Scientist: The target is a bacterial type II toxin-antitoxin system RelE/ParE family toxin: MLRYRIAPLARADIRAILAHSNLTFGNLARLRYEALIVQAIRDIAAAPHRFGSVERPELRGWTYHLRHSRERVRVAGEAVHSPRHLLLYRLEPGVVGIVRVLHDAMDVEQHVSRDDSP

The starting nanobody is: EVQLVESGGGLVQPGGSLTLSCAASGFTFSINQMAWYRQAPGKKRELVAGISSRGSATYMDSVKGRFTISRDNAKNSVYLQMNSLRAEDTAVYYCAALVYSRTSPAGFPEYWGQGTLVTVSS

Colleague: Every structure and binding outcome here is a computed prediction, not a laboratory measurement.

Scientist: Is predicted binding worse or better with the binder mutations R54->H/R102->H?

Colleague: Worse. Arginines in CDR2 and CDR3 become shorter, mostly neutral histidines. Neither design has a reliable placement on the target, so contacts cannot explain the drop.

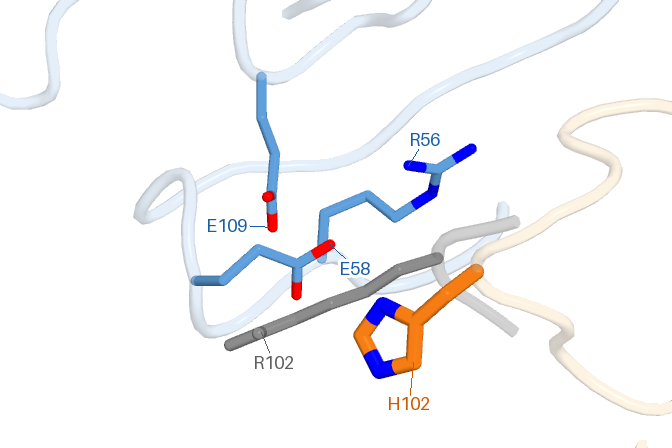
Binder R102->H near target R56, E58 and E109, with the old side chain gray, the new one orange and target residues blue. Each close-up shows one of several predicted models, with close polar atoms joined by dashes; some don't hold up in repeat predictions, and the text doesn't count them.

Scientist: Claim: the R102->A variant and the running best bind about equally. True or false?

Colleague: False; the variant is predicted to bind worse. Cutting this CDR3 side chain to a methyl group may remove useful charge or reach, though the docking remains uncertain.

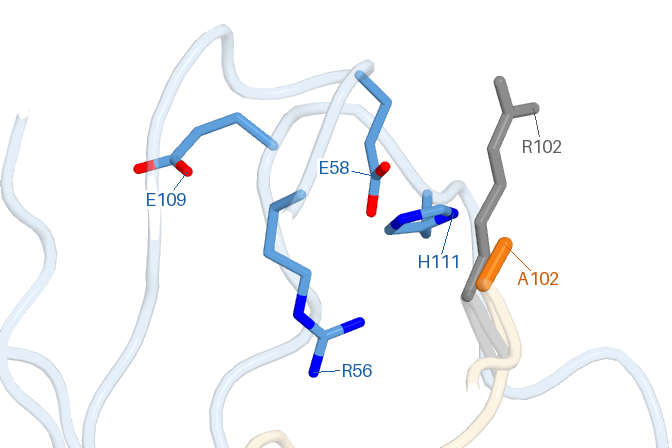
Binder R102->A with target R56, E58, E109 and H111.

Scientist: Should L98->Q go into the affinity-maturation round?

Colleague: Optional; predicted binding seems unaffected. A hydrophobic CDR3 residue turns polar without a clear binding mode emerging, and leucine stays.

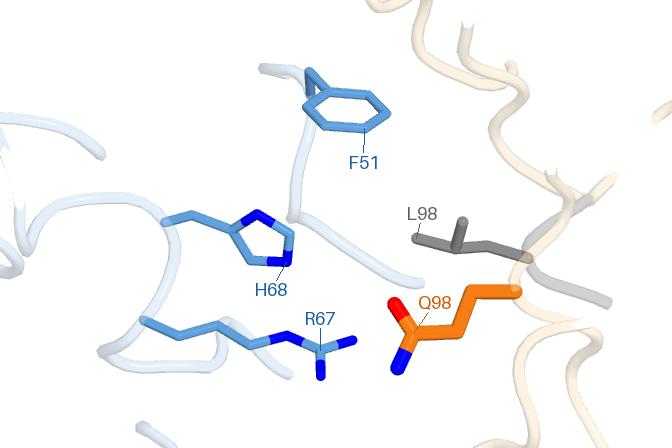
Binder L98->Q with target F51, R67 and H68.

Scientist: Determine whether binding rises after G50->R/L98->I.

Colleague: No, it is predicted to fall. CDR2 gains a bulky cation and CDR3 a differently branched side chain. There are no dependable contacts, and either mutation could be responsible.

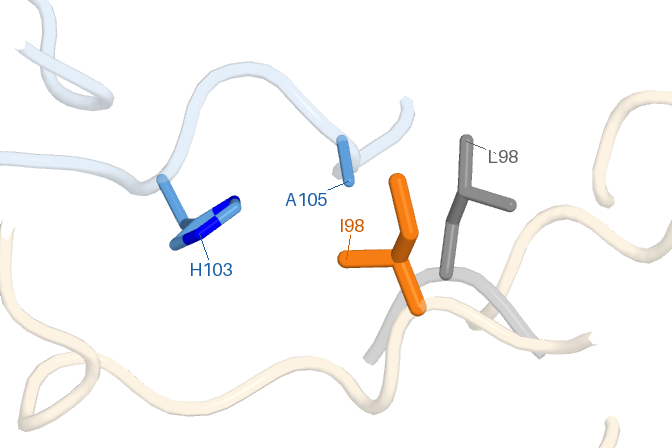
Binder L98->I near target H103 and A105, with the old binder laid onto the new pose.

Scientist: Is binding worse or better with S52->A/S56->R?

Colleague: Worse, in the prediction. CDR2 loses two hydroxyls and gains a positive charge, but its placement is too uncertain to say which matters.

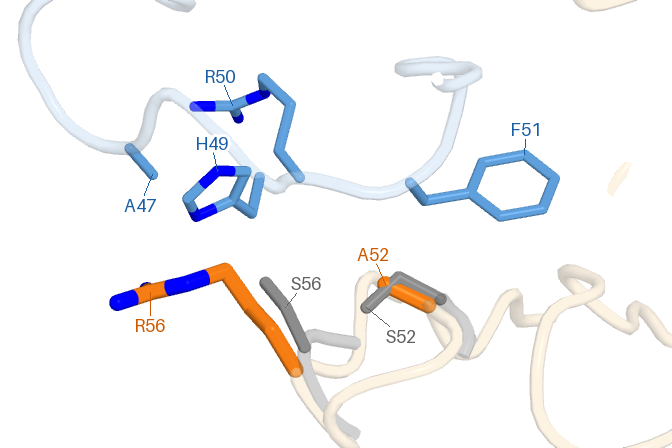
Binder S52->A/S56->R with target A47, H49, R50 and F51.

Scientist: True or false: R54->L/S56->E binds about as well as the running best?

Colleague: False; computed binding is weaker. CDR2 trades a cation for a hydrophobic side chain and acquires an acid, again with no trustworthy interface to interpret.

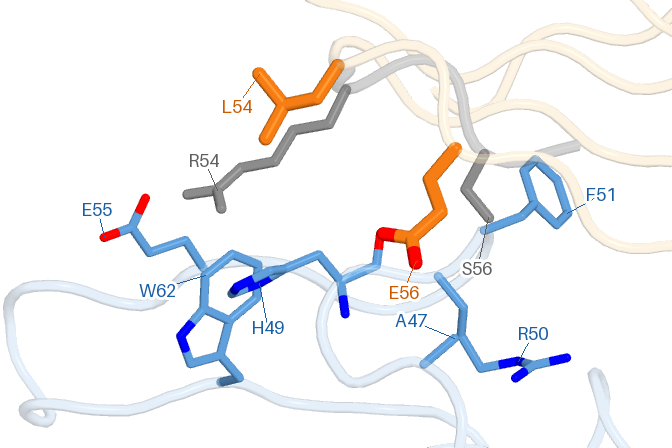
Binder R54->L/S56->E with target H49, R50, E55 and W62.

Scientist: Should G50->S be taken forward?

Colleague: No; it seems to undermine predicted binding. Both substitutions of this CDR2 glycine appear in poorer designs, so space or flexibility may matter, though no settled pose confirms it. The starting nanobody remains the running best.

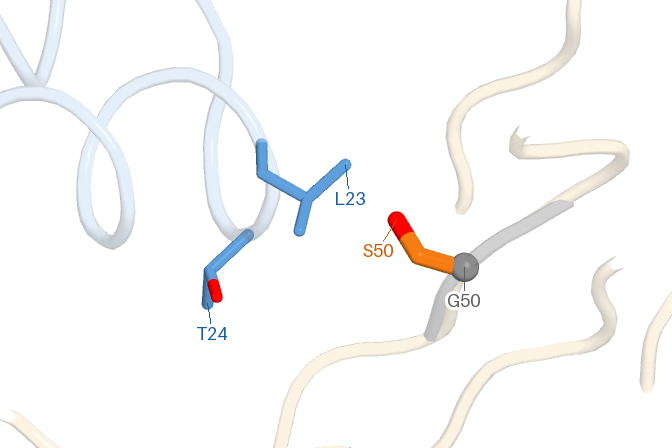
Binder G50->S near target L23 and T24, with the old binder laid onto the new pose.

Scientist: Does binding rise after I51->L/S56->V?

Colleague: Yes, predicted binding rises, and a credible pose appears. In CDR2, V56 rests against target H49 and R50, while binder L51 only grazes target F51. Valine plausibly suits the histidine ring and the arginine's hydrocarbon stem, but this step cannot separate the mutations. Both enter the running best.

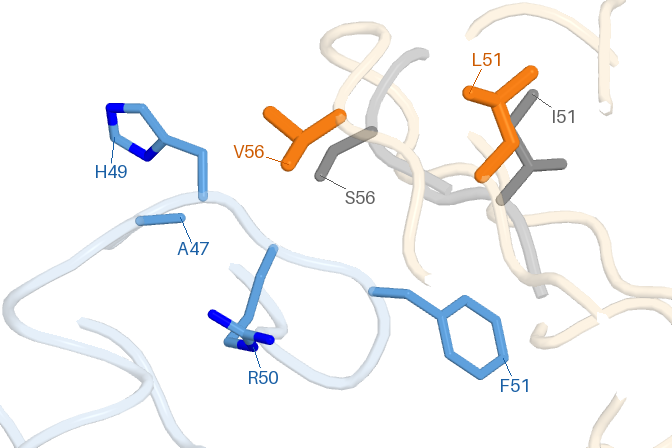
Binder I51->L/S56->V with target A47, H49, R50 and F51.

Scientist: Is binding worse or better with F108->Y?

Colleague: Neither; predicted binding is about unchanged. Either CDR3 ring lies against target R67, and the added hydroxyl finds no steady partner. The running best keeps phenylalanine.

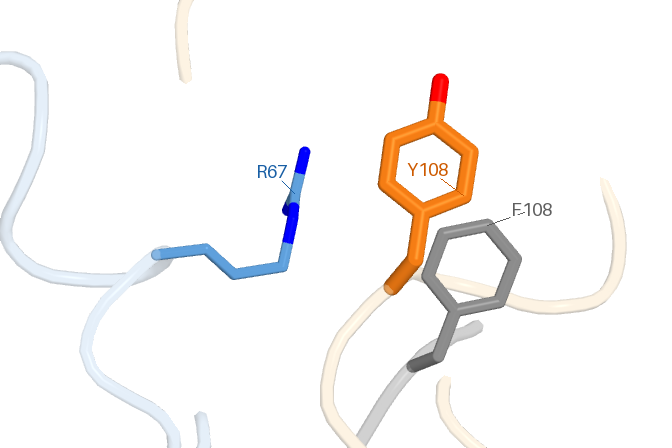
Binder F108->Y with target R67.

Scientist: Claim: P109->I and the running best bind about equally. True or false?

Colleague: False; the variant is predicted to bind far better and becomes the running best. Neither residue at this CDR3 position holds a lasting target contact. Nearby, however, binder P105 gains a backbone hydrogen bond to target R56 and packing against target D104, while binder A106 gains a backbone hydrogen bond to target T63. Removing proline's constraint may let the loop settle onto the surface.

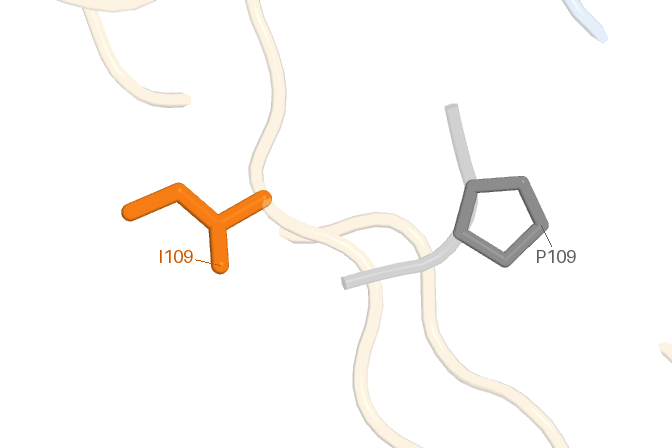
Binder P109->I, with the old binder laid onto the new pose and no target residue close enough to draw.

Scientist: Should S52->T/A106->G go into affinity maturation?

Colleague: No; it seems to undermine predicted binding severely. Binder S52 hydrogen-bonds to the target's H49 backbone; threonine loses that bond, although it still touches target R50 and adds F51. Binder R54 and V56 part from target H49, and R54 also leaves target W62, suggesting that the extra methyl displaces CDR2. Binder G106 keeps the bond to target T63, and binder R102 gains a backbone bond to target R56, but glycine's flexibility could still contribute to the loss.

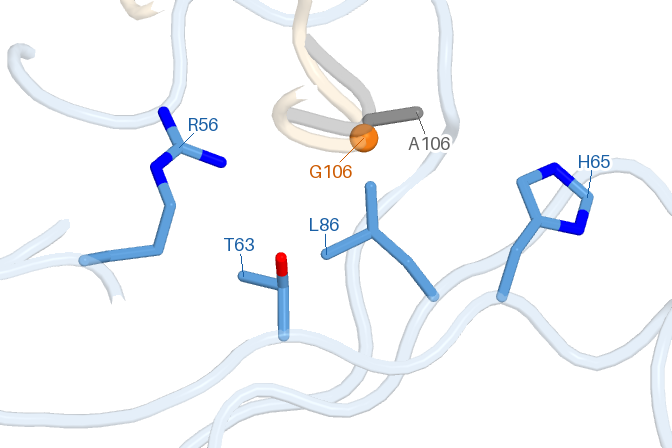
Binder A106->G with target R56, T63, H65 and L86.

Scientist: Determine whether binding rises after S104->W/E110->W.

Colleague: No, predicted binding falls steeply, and the pose becomes unreliable. Beforehand, binder S104 brushes target R56 and binder E110 forms a salt bridge with target R67. Losing that charge pair, crowding CDR3 with large rings, or both could be the cause.

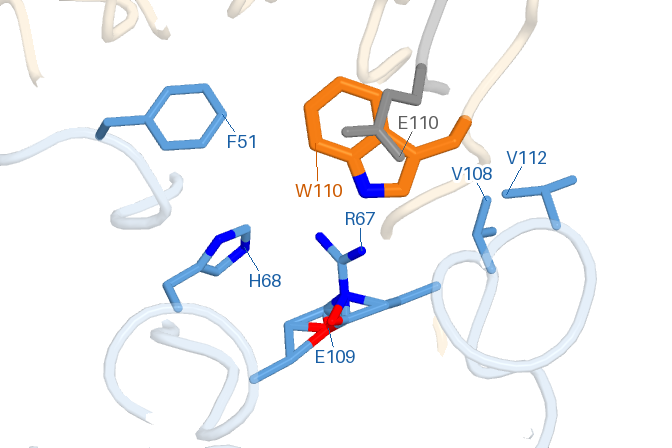
Binder E110->W with target residues including F51, R67 and H68.

Scientist: With I109 in the binder, is binding worse or better with F108->Y?

Colleague: Better, by prediction, and it joins the running best. The ring now sits against target V54, and tyrosine keeps that contact while adding a hydrogen bond to target H68. The same mutation is neutral beside binder P109, so the altered loop probably brings the hydroxyl within reach of a partner.

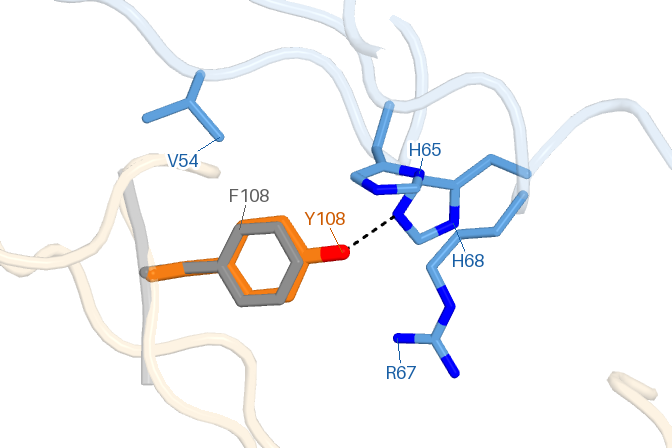
Binder F108->Y with target V54, H65, R67 and H68.

Scientist: True or false: S104->N/A106->V and the running best bind about equally?

Colleague: True, as modelled. Binder N104 skims target R56 just as serine does. Binder V106 exchanges the backbone bond to target T63 for packing against target H65, and binder Y100 gains contact with target P57. These changes may cancel, and neither mutation is kept.

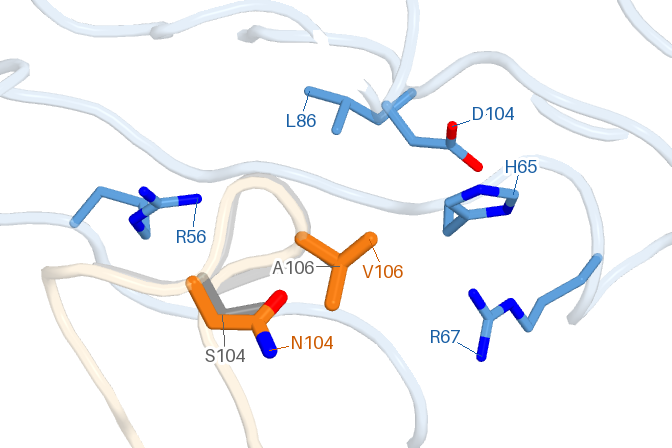
Binder S104->N/A106->V with target R56, H65, R67, L86 and D104.

Scientist: Should G107->R be taken forward?

Colleague: No; it seems to weaken predicted binding greatly. This CDR3 glycine lightly touches target V54 and R56. Arginine forms a salt bridge with target E58 but presses against the like-charged target R56. Despite new packing elsewhere, binder Y100 loses its hold on target V54 and E58, and binder R102 no longer lies against E58. Repulsion and crowding probably outweigh the new bridge.

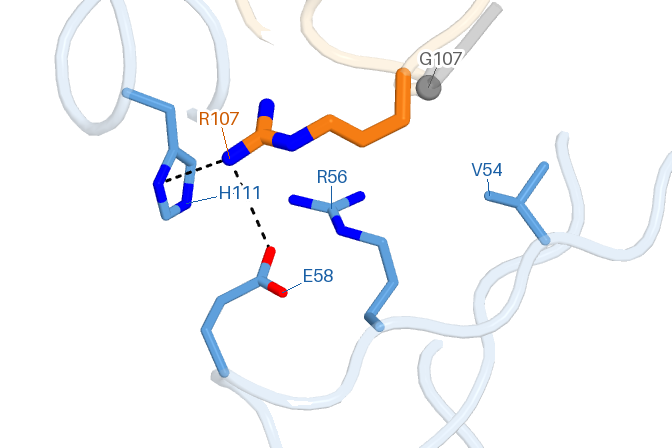
Binder G107->R with target V54, R56, E58 and H111.

Scientist: Does binding rise after G107->Y?

Colleague: No, computed binding falls sharply. Tyrosine lies against target R56 and E58 and hydrogen-bonds to E58, but binder Y100 loses its bond to that glutamate, binder R102 its packing there, and binder A106 its bond to target T63. Farther away, new polar contacts form, while binder E46 comes near the like-charged target E71. Since a neutral replacement also fares badly, bulk or the loss of glycine's backbone freedom is a likelier cause than charge alone.

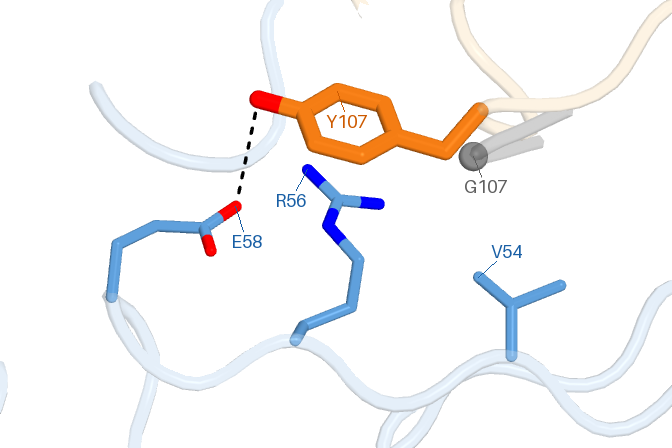
Binder G107->Y with target V54, R56 and E58.

Scientist: Is binding worse or better with S52->K/P105->A?

Colleague: Far worse, in the prediction. Binder A105 retains proline's contacts with target R56 and D104. Binder K52 lies along target R50 and F51 and bonds to the backbone of target S53 instead of H49. Although the framework gains contacts, binder R54 loses its salt bridge with target E55 and its packing against target H49 and W62. That suggests a disturbed CDR2, but neither mutation is isolated.

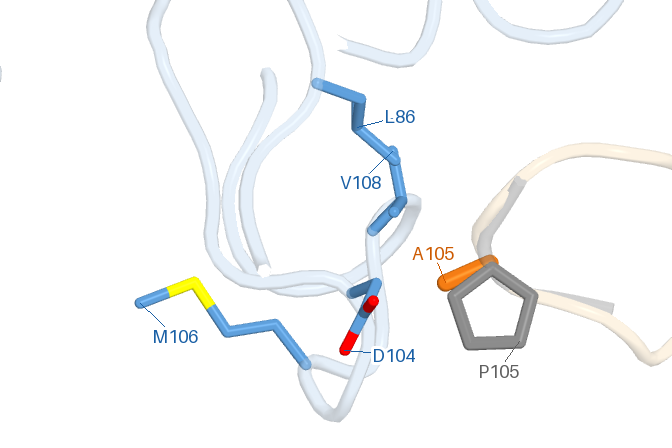
Binder P105->A with target L86, D104, M106 and V108.

Scientist: Which design is best overall?

Colleague: The one carrying I51->L/S56->V/F108->Y/P109->I, predicted to bind far better than the start, with a confidently modelled interface: EVQLVESGGGLVQPGGSLTLSCAASGFTFSINQMAWYRQAPGKKRELVAGLSSRGVATYMDSVKGRFTISRDNAKNSVYLQMNSLRAEDTAVYYCAALVYSRTSPAGYIEYWGQGTLVTVSS

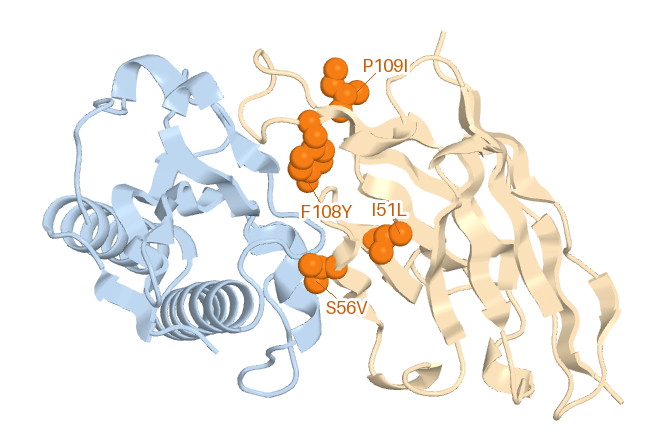
The whole final complex, with the target pale blue, the binder pale orange and side chains that differ from the start as orange spheres.

Scientist: What does this target want from a binder?

Colleague: The predictions favor surrounding target F51 with binder Q33, A35, L47 and L98, a largely hydrophobic group whose glutamine also bonds to the target backbone at G52 and S53. In CDR2, they favor small, polar S52 and compact, hydrophobic V56 against target H49 and R50, with the long, positive binder R54 reaching target E55 and W62.

In CDR3, they favor tyrosines at 100 and 108, whose rings cover target V54 while bonding to target E58 and H68 respectively. Opposite charges pair binder R102 with target E109 and binder E110 with target R67. Backbone bonds from binder P105 and A106 secure the loop, apparently helped by isoleucine rather than proline at 109.

They argue against large side chains at binder 107. Less certainly, because those mutations come paired with others, they also disfavor enlarging binder S52 or placing tryptophans at 104 and 110. New contacts seem a poor trade here when they displace established ones.